A histidine on a surface loop, with a leucine and two acidic residues close by, marked the site on a bacterial Rieske domain-containing protein against which this nanobody was modeled. A structure prediction model supplied every structure and every effect on binding described here, and nothing was measured.

Target sequence: MDHVKMAHVSEFQEERYKTITLLGRHIGIFRRDDGSFFAVEISCKHQGANLLAGYHGGTIVACPRHYWQYDLESGHCLNHESVPLRHYGVRREGDDILVTITPVD

Starting nanobody: QWQLVESGGGLVQAGGSLRLSCTASGFTFSNAVMGWYRQTAGNEREWVALILTSGGTKYADSVKGRFTISRDNAKNTVYLQMNSLKPEDTAVYYCTAKYLDERLGRAYEYWGQGTPVTVSS

Predicted complex (target, then binder):
């Protein structure tokens, strides 16, 4: 699976996430408390709103429009029937953070 | 002070079964989405299963049909029944509790200490 360098670990000292765009998709790269990373779609499956608008911290987010709630780590919507948010593979090469160009789930 | 305590891990042969338990305290259990994650040495942790406050369940594809998550709100306990275990299931299994308090604008995310599971061939 092809990977692209999209971030450096130093970018996550203050911010716990970084947003990127890959092939027209909006993706958040998140640092976990243990120093590992994951990458997930951040567009709400309802109407495409930015799930990180008004981000509260942690891995549960609520869409600002109609409060569709998601667990970012599993991708699942917690209060509506929805297809899950898709994840991208994350690999570390030293301090570089590489992300797959297509979802892995 | 919140607490999540996993139990039920151990050594089992391939094809066997284990049942993990996680008992919670210090928060309103019925308001939390409960889950299980696992991690092997040198790898990122992997989501396994999720049970919603409504009782609805979700599973990672790698465990679907073999693992069952359930919860008992009266006992503040979530379970993971693991059947048809494979060597690839060897990991430390972590219980999680997650909820968003919209009134305070805060997300809560609690992790247990983990319980190791080893599946031998």
């Amino acid at each position: 699976m092809d990977h692209v360098k999209m971030a450096h670990v130093s970018e996550f000292q203050e911010e716990r996430y970084k947003t990127i765009t890959l092939l027209g998709r909006h993706i958040g790269i998140f640092r976990r408390d243990d120093g590992s990373f994951f990458a997930v779609e951040i567009s709400c499956k309802h109407q495409g709103a930015n799930l990180l608008a008004g981000y509260h911290g942690g891995t549960i987010v609520a869409c600002p429009r109609h409060y569709w709630q998601y667990d970012l780590e599993s991708g699942h919507c917690l209060n509506h029937e929805s297809v899950p948010l898709r994840h991208y593979g994350v690999r570390r090469e030293g301090d570089d953070i590489l992300v797959t160009i297509t979802p892995v789930d | 002070q919140w607490q999540l305590v996993e139990s039920g891990g151990g050594l089992v042969q391939a094809g066997g079964s284990l049942r993990l338990s996680c008992t919670a305290s210090g928060f309103t259990f019925s308001n939390a989405v409960m889950g299980w994650y696992r991690q092997t040495a040198g790898n990122e942790r992997e989501w396994v299963a999720l049970i919603l406050t409504s009782g609805g369940t979700k599973y990672a594809d790698s465990v679907k049909g073999r693992f069952t998550i359930s919860r008992d709100n009266a006992k503040n306990t979530v379970y993971l029944q693991m059947n048809s275990l494979k060597p690839e299931d060897t990991a430390v299994y972590y219980c999680t509790a997650k909820y968003l308090d919209e009134r305070l604008g805060r997300a809560y995310e609690y992790w247990g200490q983990g319980t190791p599971v080893t599946v031998s061939s």

Numbering ran sequentially along each chain, without an antibody scheme. At the start, that histidine, target H76, lay against binder W47, L50 and K58, while target L78 met binder V33 and L52. Binder Y37 and K98 engaged the acidic target pair D71 and E73, and CDR3 reached across to target H56, T59 and Q69. Each trial mutated the parent sequence, meaning the best design so far.

In trial 1, following E109Y, predicted binding was greatly reduced. Binder E109, in CDR3, had hydrogen-bonded to both the backbone and side chain of target T59, and the variant could not be placed with confidence. Those bonds probably outweighed any repulsion between the glutamate and nearby target E73.

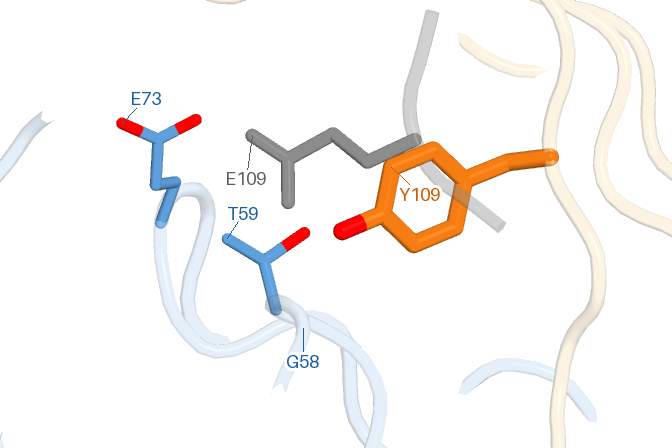
E109Y near target G58, T59 and E73, with the old side chain gray, the new one orange and target residues blue. Only one of the repeated predictions is pictured each time, with dashes for its possible hydrogen bonds; the text goes by what most predictions agree on, which may be fewer bonds.

In trial 2, the L50Y variant was predicted to associate far less readily than the parent sequence. The CDR2 leucine had rested against target H76, and with tyrosine no reliable complex emerged. The larger, rigid ring may have crowded this spot.

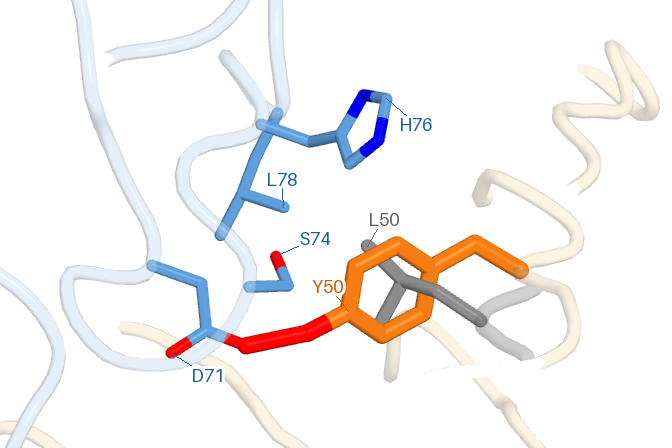
L50Y beside target D71, S74, H76 and L78.

For trial 3, modeling suggested that L100W+R106K greatly loosened binding. In CDR3, L100 had packed against target H56, which R106 only grazed. The variant had no dependable placement. Tryptophan's bulk seemed a likelier cause than the conservative exchange of positive residues, though this trial could not separate them.

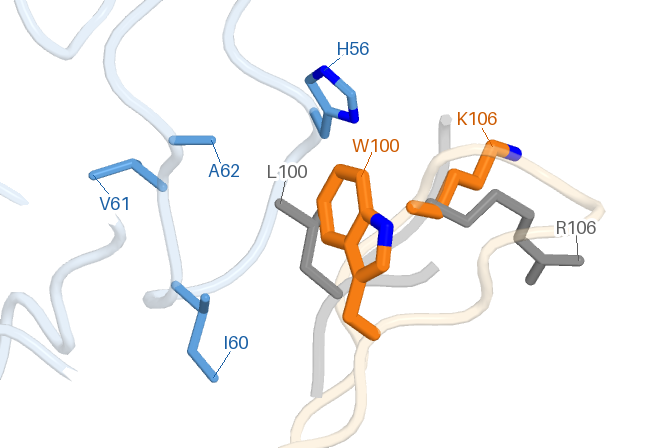
L100W+R106K laid onto the parent's pose, near target H56, I60, V61 and A62.

In trial 4, L52A rendered the nanobody a more potent binder in the prediction. Shortening this CDR2 side chain nearly removed its contact with target L78, but binder L50 now packed against target D71 and L78, and binder E109 no longer sat close to the like charge of target E73. The smaller residue apparently let its neighbors settle better. L52A was carried forward.

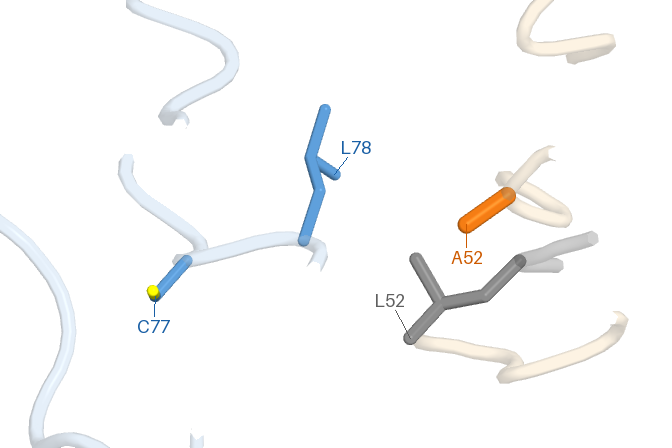
L52A beside target C77 and L78.

In trial 5, following K58R+Y59F in CDR2, predicted binding was enhanced. Arginine kept the lysine's packing against target H76 and added hydrogen bonds to the backbone of target C77 and H80, as its long, donor-rich side chain allows. Binder residue 59 only brushed target H76 either way. Neither mutation could be credited alone, and both entered the parent sequence.

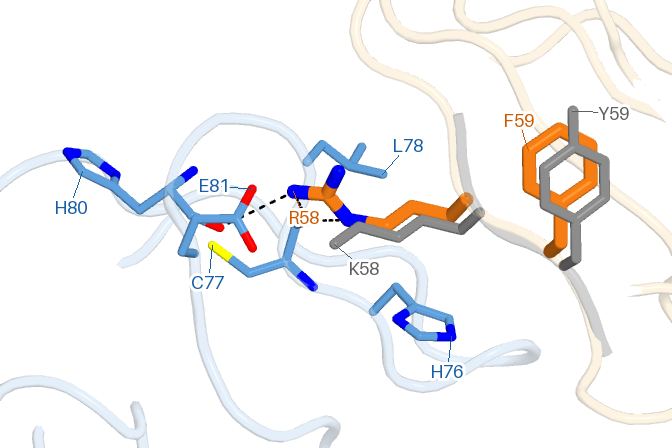
K58R+Y59F near target H76, C77, L78, H80 and E81.

The R58K+E102R variant of trial 6 was expected to associate less readily than the parent sequence. Lysine gave up the new backbone hydrogen bonds. In CDR3, E102 had by now only faint contact with target A62 and Y67, whereas arginine lay against Y67. The lost bonds, the charge reversal or both could have been responsible.

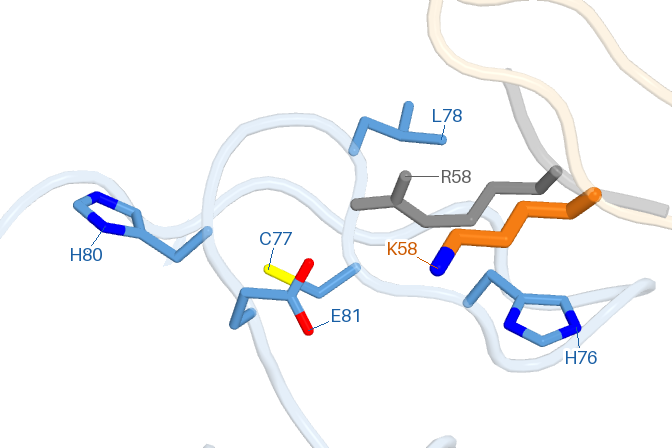
R58K near target H76, C77 and H80.

Modeling in trial 7 suggested that L50M+G105S loosened binding severely. Binder L50 had packed against target D71 and L78, and the backbone of G105, in CDR3, had hydrogen-bonded to target H56. No convincing complex remained. Methionine is more flexible than leucine, and serine restricts backbone shapes open to glycine, so either might have disturbed the fit.

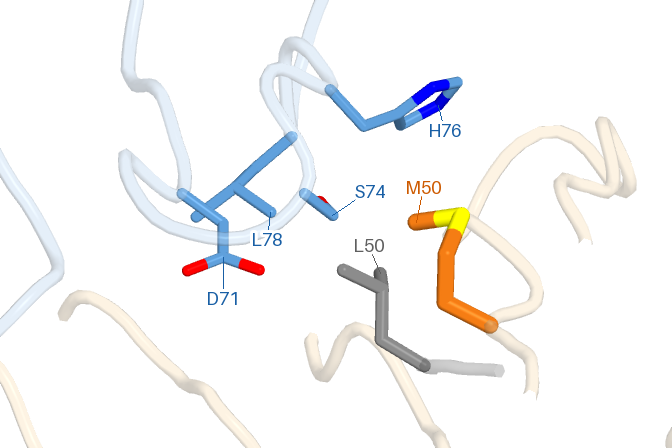
L50M beside target D71, S74, H76 and L78.

In trial 8, L100F+E109A made the nanobody a far weaker predicted binder. A ring replaced the leucine lying against target H56, and alanine removed the carboxylate bonded to target T59. With the variant's position uncertain, crowding and lost hydrogen bonding were both plausible explanations.

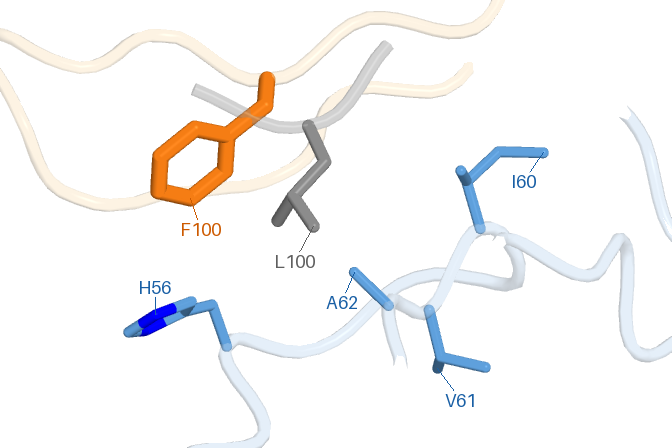
L100F laid onto the parent's pose, near target H56, I60, V61 and A62.

In trial 9, following A32Y+R58K, computed binding was enhanced. Binder residue 32, in CDR1, made no lasting target contact before or after, and K58 stayed against target H76 without the arginine's backbone bonds. Elsewhere, binder L100 gained packing against target I60, binder E102 regained a hydrogen bond to target Q69, and binder V33 left target L78. Contacts at the mutated positions did not explain the gain, which may have reflected a better seated CDR3. Both mutations were kept, so the parent sequence now differed from the start by A32Y+L52A+Y59F.

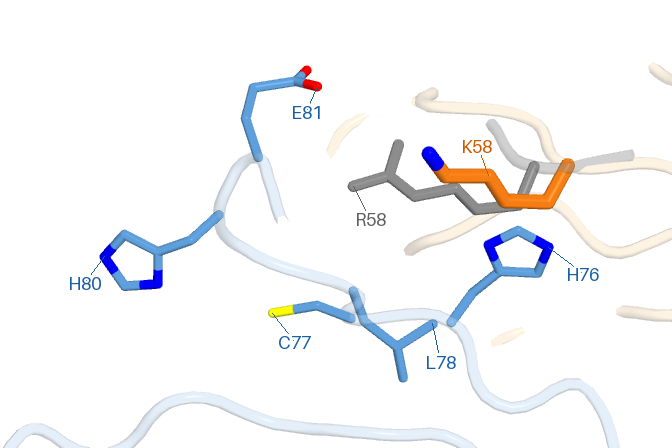
R58K beside target H76, C77, L78, H80 and E81.

The L100F+E109Y variant of trial 10 was predicted to associate much less readily than this parent. Binder L100 had nestled among target H56, I60, V61 and A62, while binder E109 lay against target G58 and T59 and hydrogen-bonded to the latter. The variant found no trustworthy orientation, suggesting that a ring fitted poorly in at least one place.

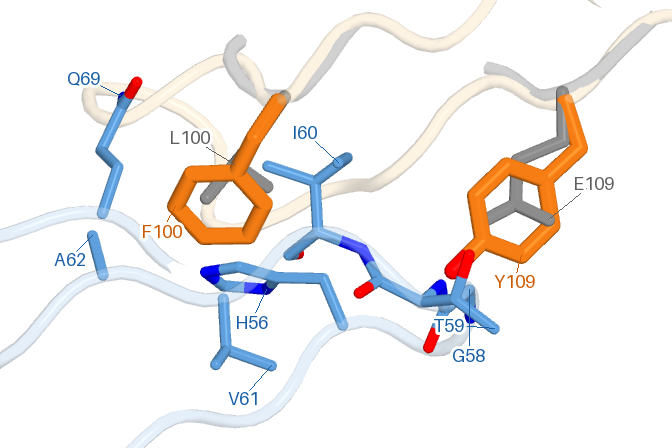
L100F+E109Y laid onto the parent's pose, near target H56, G58, T59 and I60.

For trial 11, the modeled complex suggested that A52L+K58R loosened binding. Leucine again packed against target L78, and arginine added a salt bridge to target E81. However, binder L50 lost its packing against target L78, and binder L100 against target H56. Together with trial 4, this hinted that the two CDR2 leucines competed for one surface, although arginine's share was unresolved.

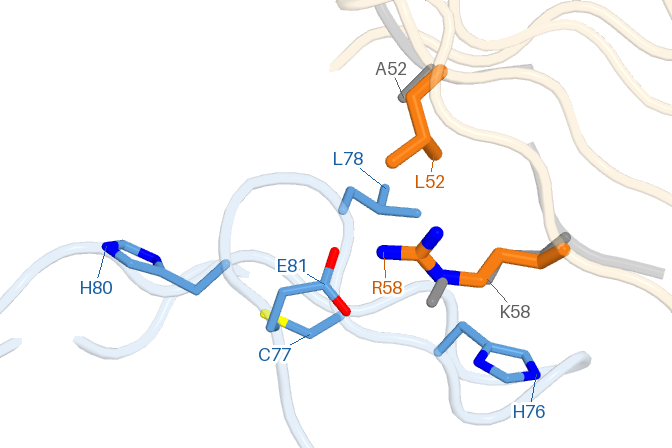
A52L+K58R near target H76, L78 and E81.

In trial 12, L100W rendered the binder far less potent in the prediction. The leucine's fit against target H56, I60, V61 and A62 gave way to an uncertain complex. Tryptophan alone was therefore enough to cause a loss like that of trial 3, probably because it was too large for the patch.

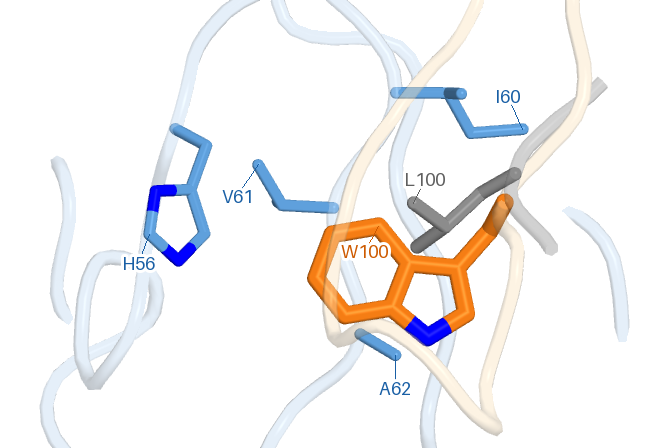
L100W beside target H56, I60, V61 and A62.

In trial 13, following L50F+L100V, predicted binding fell steeply. Binder F50 kept target L78 but traded D71 for H76, and the shorter V100 held only target I60. Binder E102 lost its bond to target Q69, and packing against target S36 and G58 disappeared. New contacts from binder V33, Y37 and R45 to target L78, D71 and E73, respectively, did not compensate. Valine may have underfilled its patch, or phenylalanine shifted the binder.

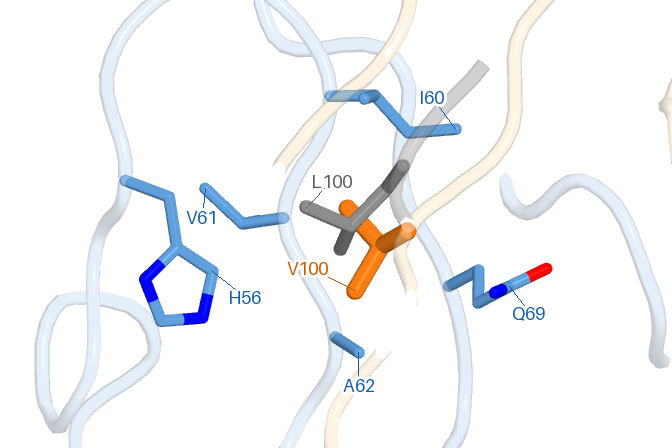
L100V near target H56, I60, V61, A62 and Q69.

The K58Q+A107Q variant of trial 14 was computed to associate far less readily than the parent sequence. Binder K58 had lain along target H76, and A107, in CDR3, had skimmed target H56, G57 and G58. No reliable arrangement was found. Glutamine may have lacked room beside that loop, though the lysine's lost charge could also have mattered.

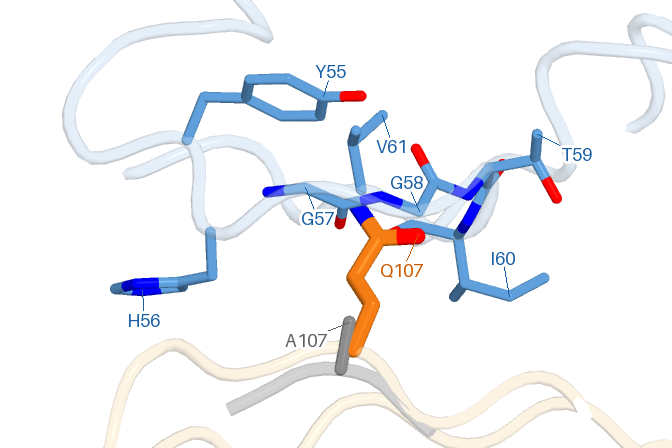
A107Q laid onto the parent's pose, along target Y55 through V61.

Modeling in trial 15 indicated that K98H+E109S greatly loosened binding. Binder K98, in CDR3, had hydrogen-bonded to target T59, packed against I60 and formed a salt bridge with D71, while binder E109 also held target T59. The variant could not be confidently positioned. Short, mostly neutral histidine and tiny serine probably lacked the necessary reach and charge.

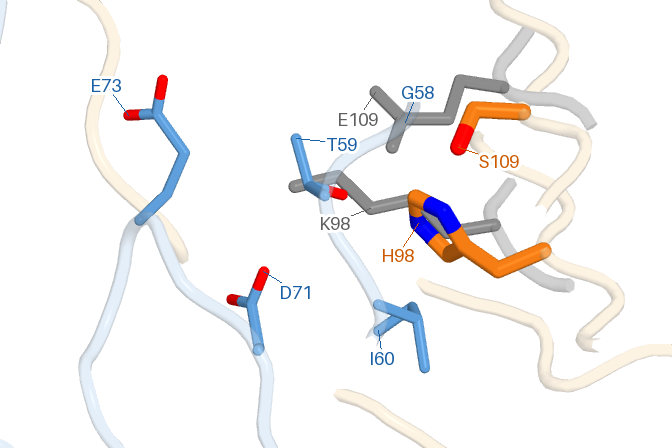
K98H+E109S near target G58, T59, I60, D71 and E73.

In trial 16, L100H left the nanobody a much less potent predicted binder. No well-defined complex replaced the leucine's packing against target H56, I60, V61 and A62. Histidine is far smaller than tryptophan, so polarity or flat shape probably mattered too on this largely nonpolar patch.

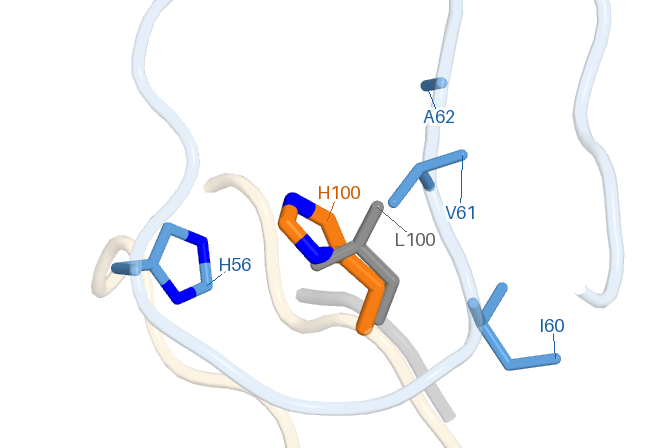
L100H beside target H56, I60, V61 and A62.

In trial 17, following K98H+E102Y, predicted binding was sharply reduced. The mutations replaced the binder's salt-bridge partner for target D71 and its hydrogen-bond partner for target Q69, leaving the orientation unresolved. Both K98H variants had fared badly, which implicated that mutation without isolating it.

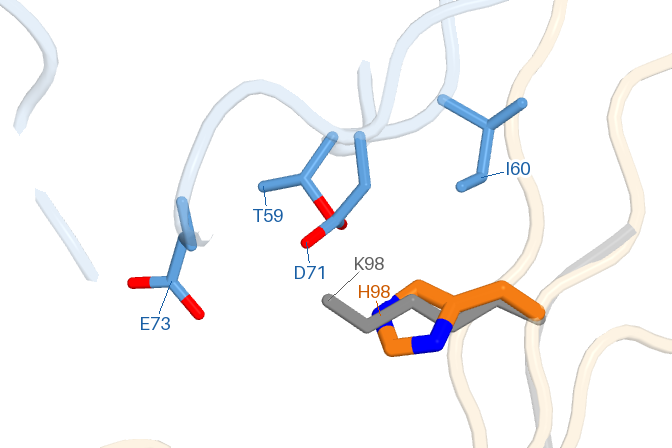
K98H laid onto the parent's pose, near target T59, I60, D71 and E73.

The K58S+E102H variant of trial 18 was expected to associate much less readily than the parent sequence. Serine still packed against target H76, but histidine merely grazed target A62, Y67 and Q69, without the glutamate's hydrogen bond. Binder L100 and G105 both lost their hold on target H56, although binder V33 regained target L78. CDR3 appeared to have been partly unseated, by either mutation or both.

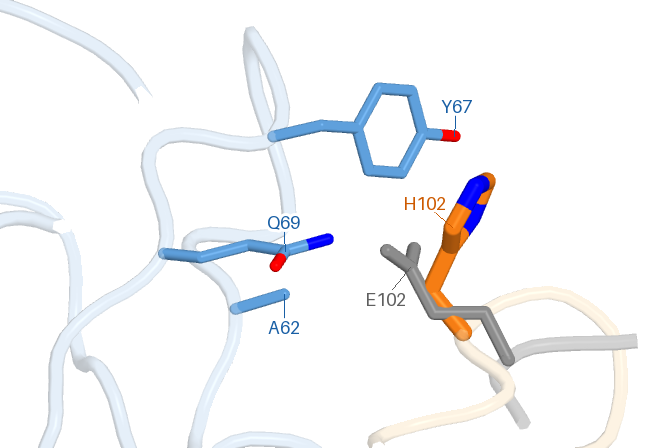
E102H beside target A62, Y67 and Q69.

For trial 19, the modeled complex suggested that S54L+G105N greatly loosened binding. Binder S54, in CDR2, had lightly touched target L78, and leucine found no steady partner. Binder N105 bonded to the backbone of target G54, replacing the glycine's backbone bond to target H56. That exchange may have displaced CDR3, though neither mutation was tried alone.

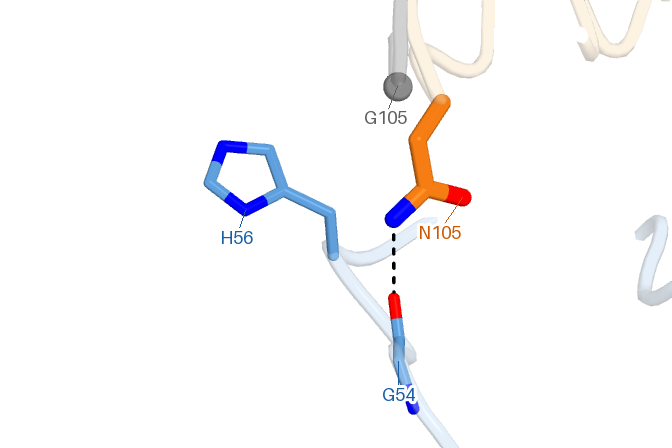
G105N beside target G54 and H56.

The best design overall came from trial 9 and carried A32Y+L52A+Y59F. Its interface was modeled with confidence, and its predicted binding was far better than that of the start.

Final nanobody: QWQLVESGGGLVQAGGSLRLSCTASGFTFSNYVMGWYRQTAGNEREWVALIATSGGTKFADSVKGRFTISRDNAKNTVYLQMNSLKPEDTAVYYCTAKYLDERLGRAYEYWGQGTPVTVSS

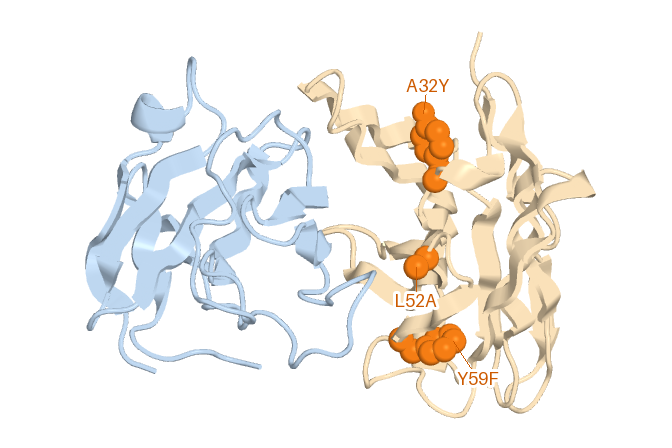
The final complex, with the target pale blue, the binder pale orange and side chains that differ from the start as orange spheres.

The predictions favored a binder with a closely fitted CDR3. It used a long, positive K98 for target D71 and T59, an aliphatic L100 for target H56, I60, V61 and A62, glutamates at 102 and 109 to hydrogen-bond with target Q69 and T59, and a glycine at 105 whose backbone met target H56. In CDR2, they favored L50 against target D71 and L78, a small residue at 52, and lysine or arginine at 58 along target H76. Framework Y37, E44 and W47 contacted target E73, R32 and H76, respectively, but were never varied, and the individual contributions of binder Y32 and F59 remained unknown.

The clearest things to avoid were tyrosine at binder 50 or 109, tryptophan or histidine at 100, and leucine at 52. Replacing binder K98, E102 or G105 was also disfavored, although that evidence came only from paired mutations.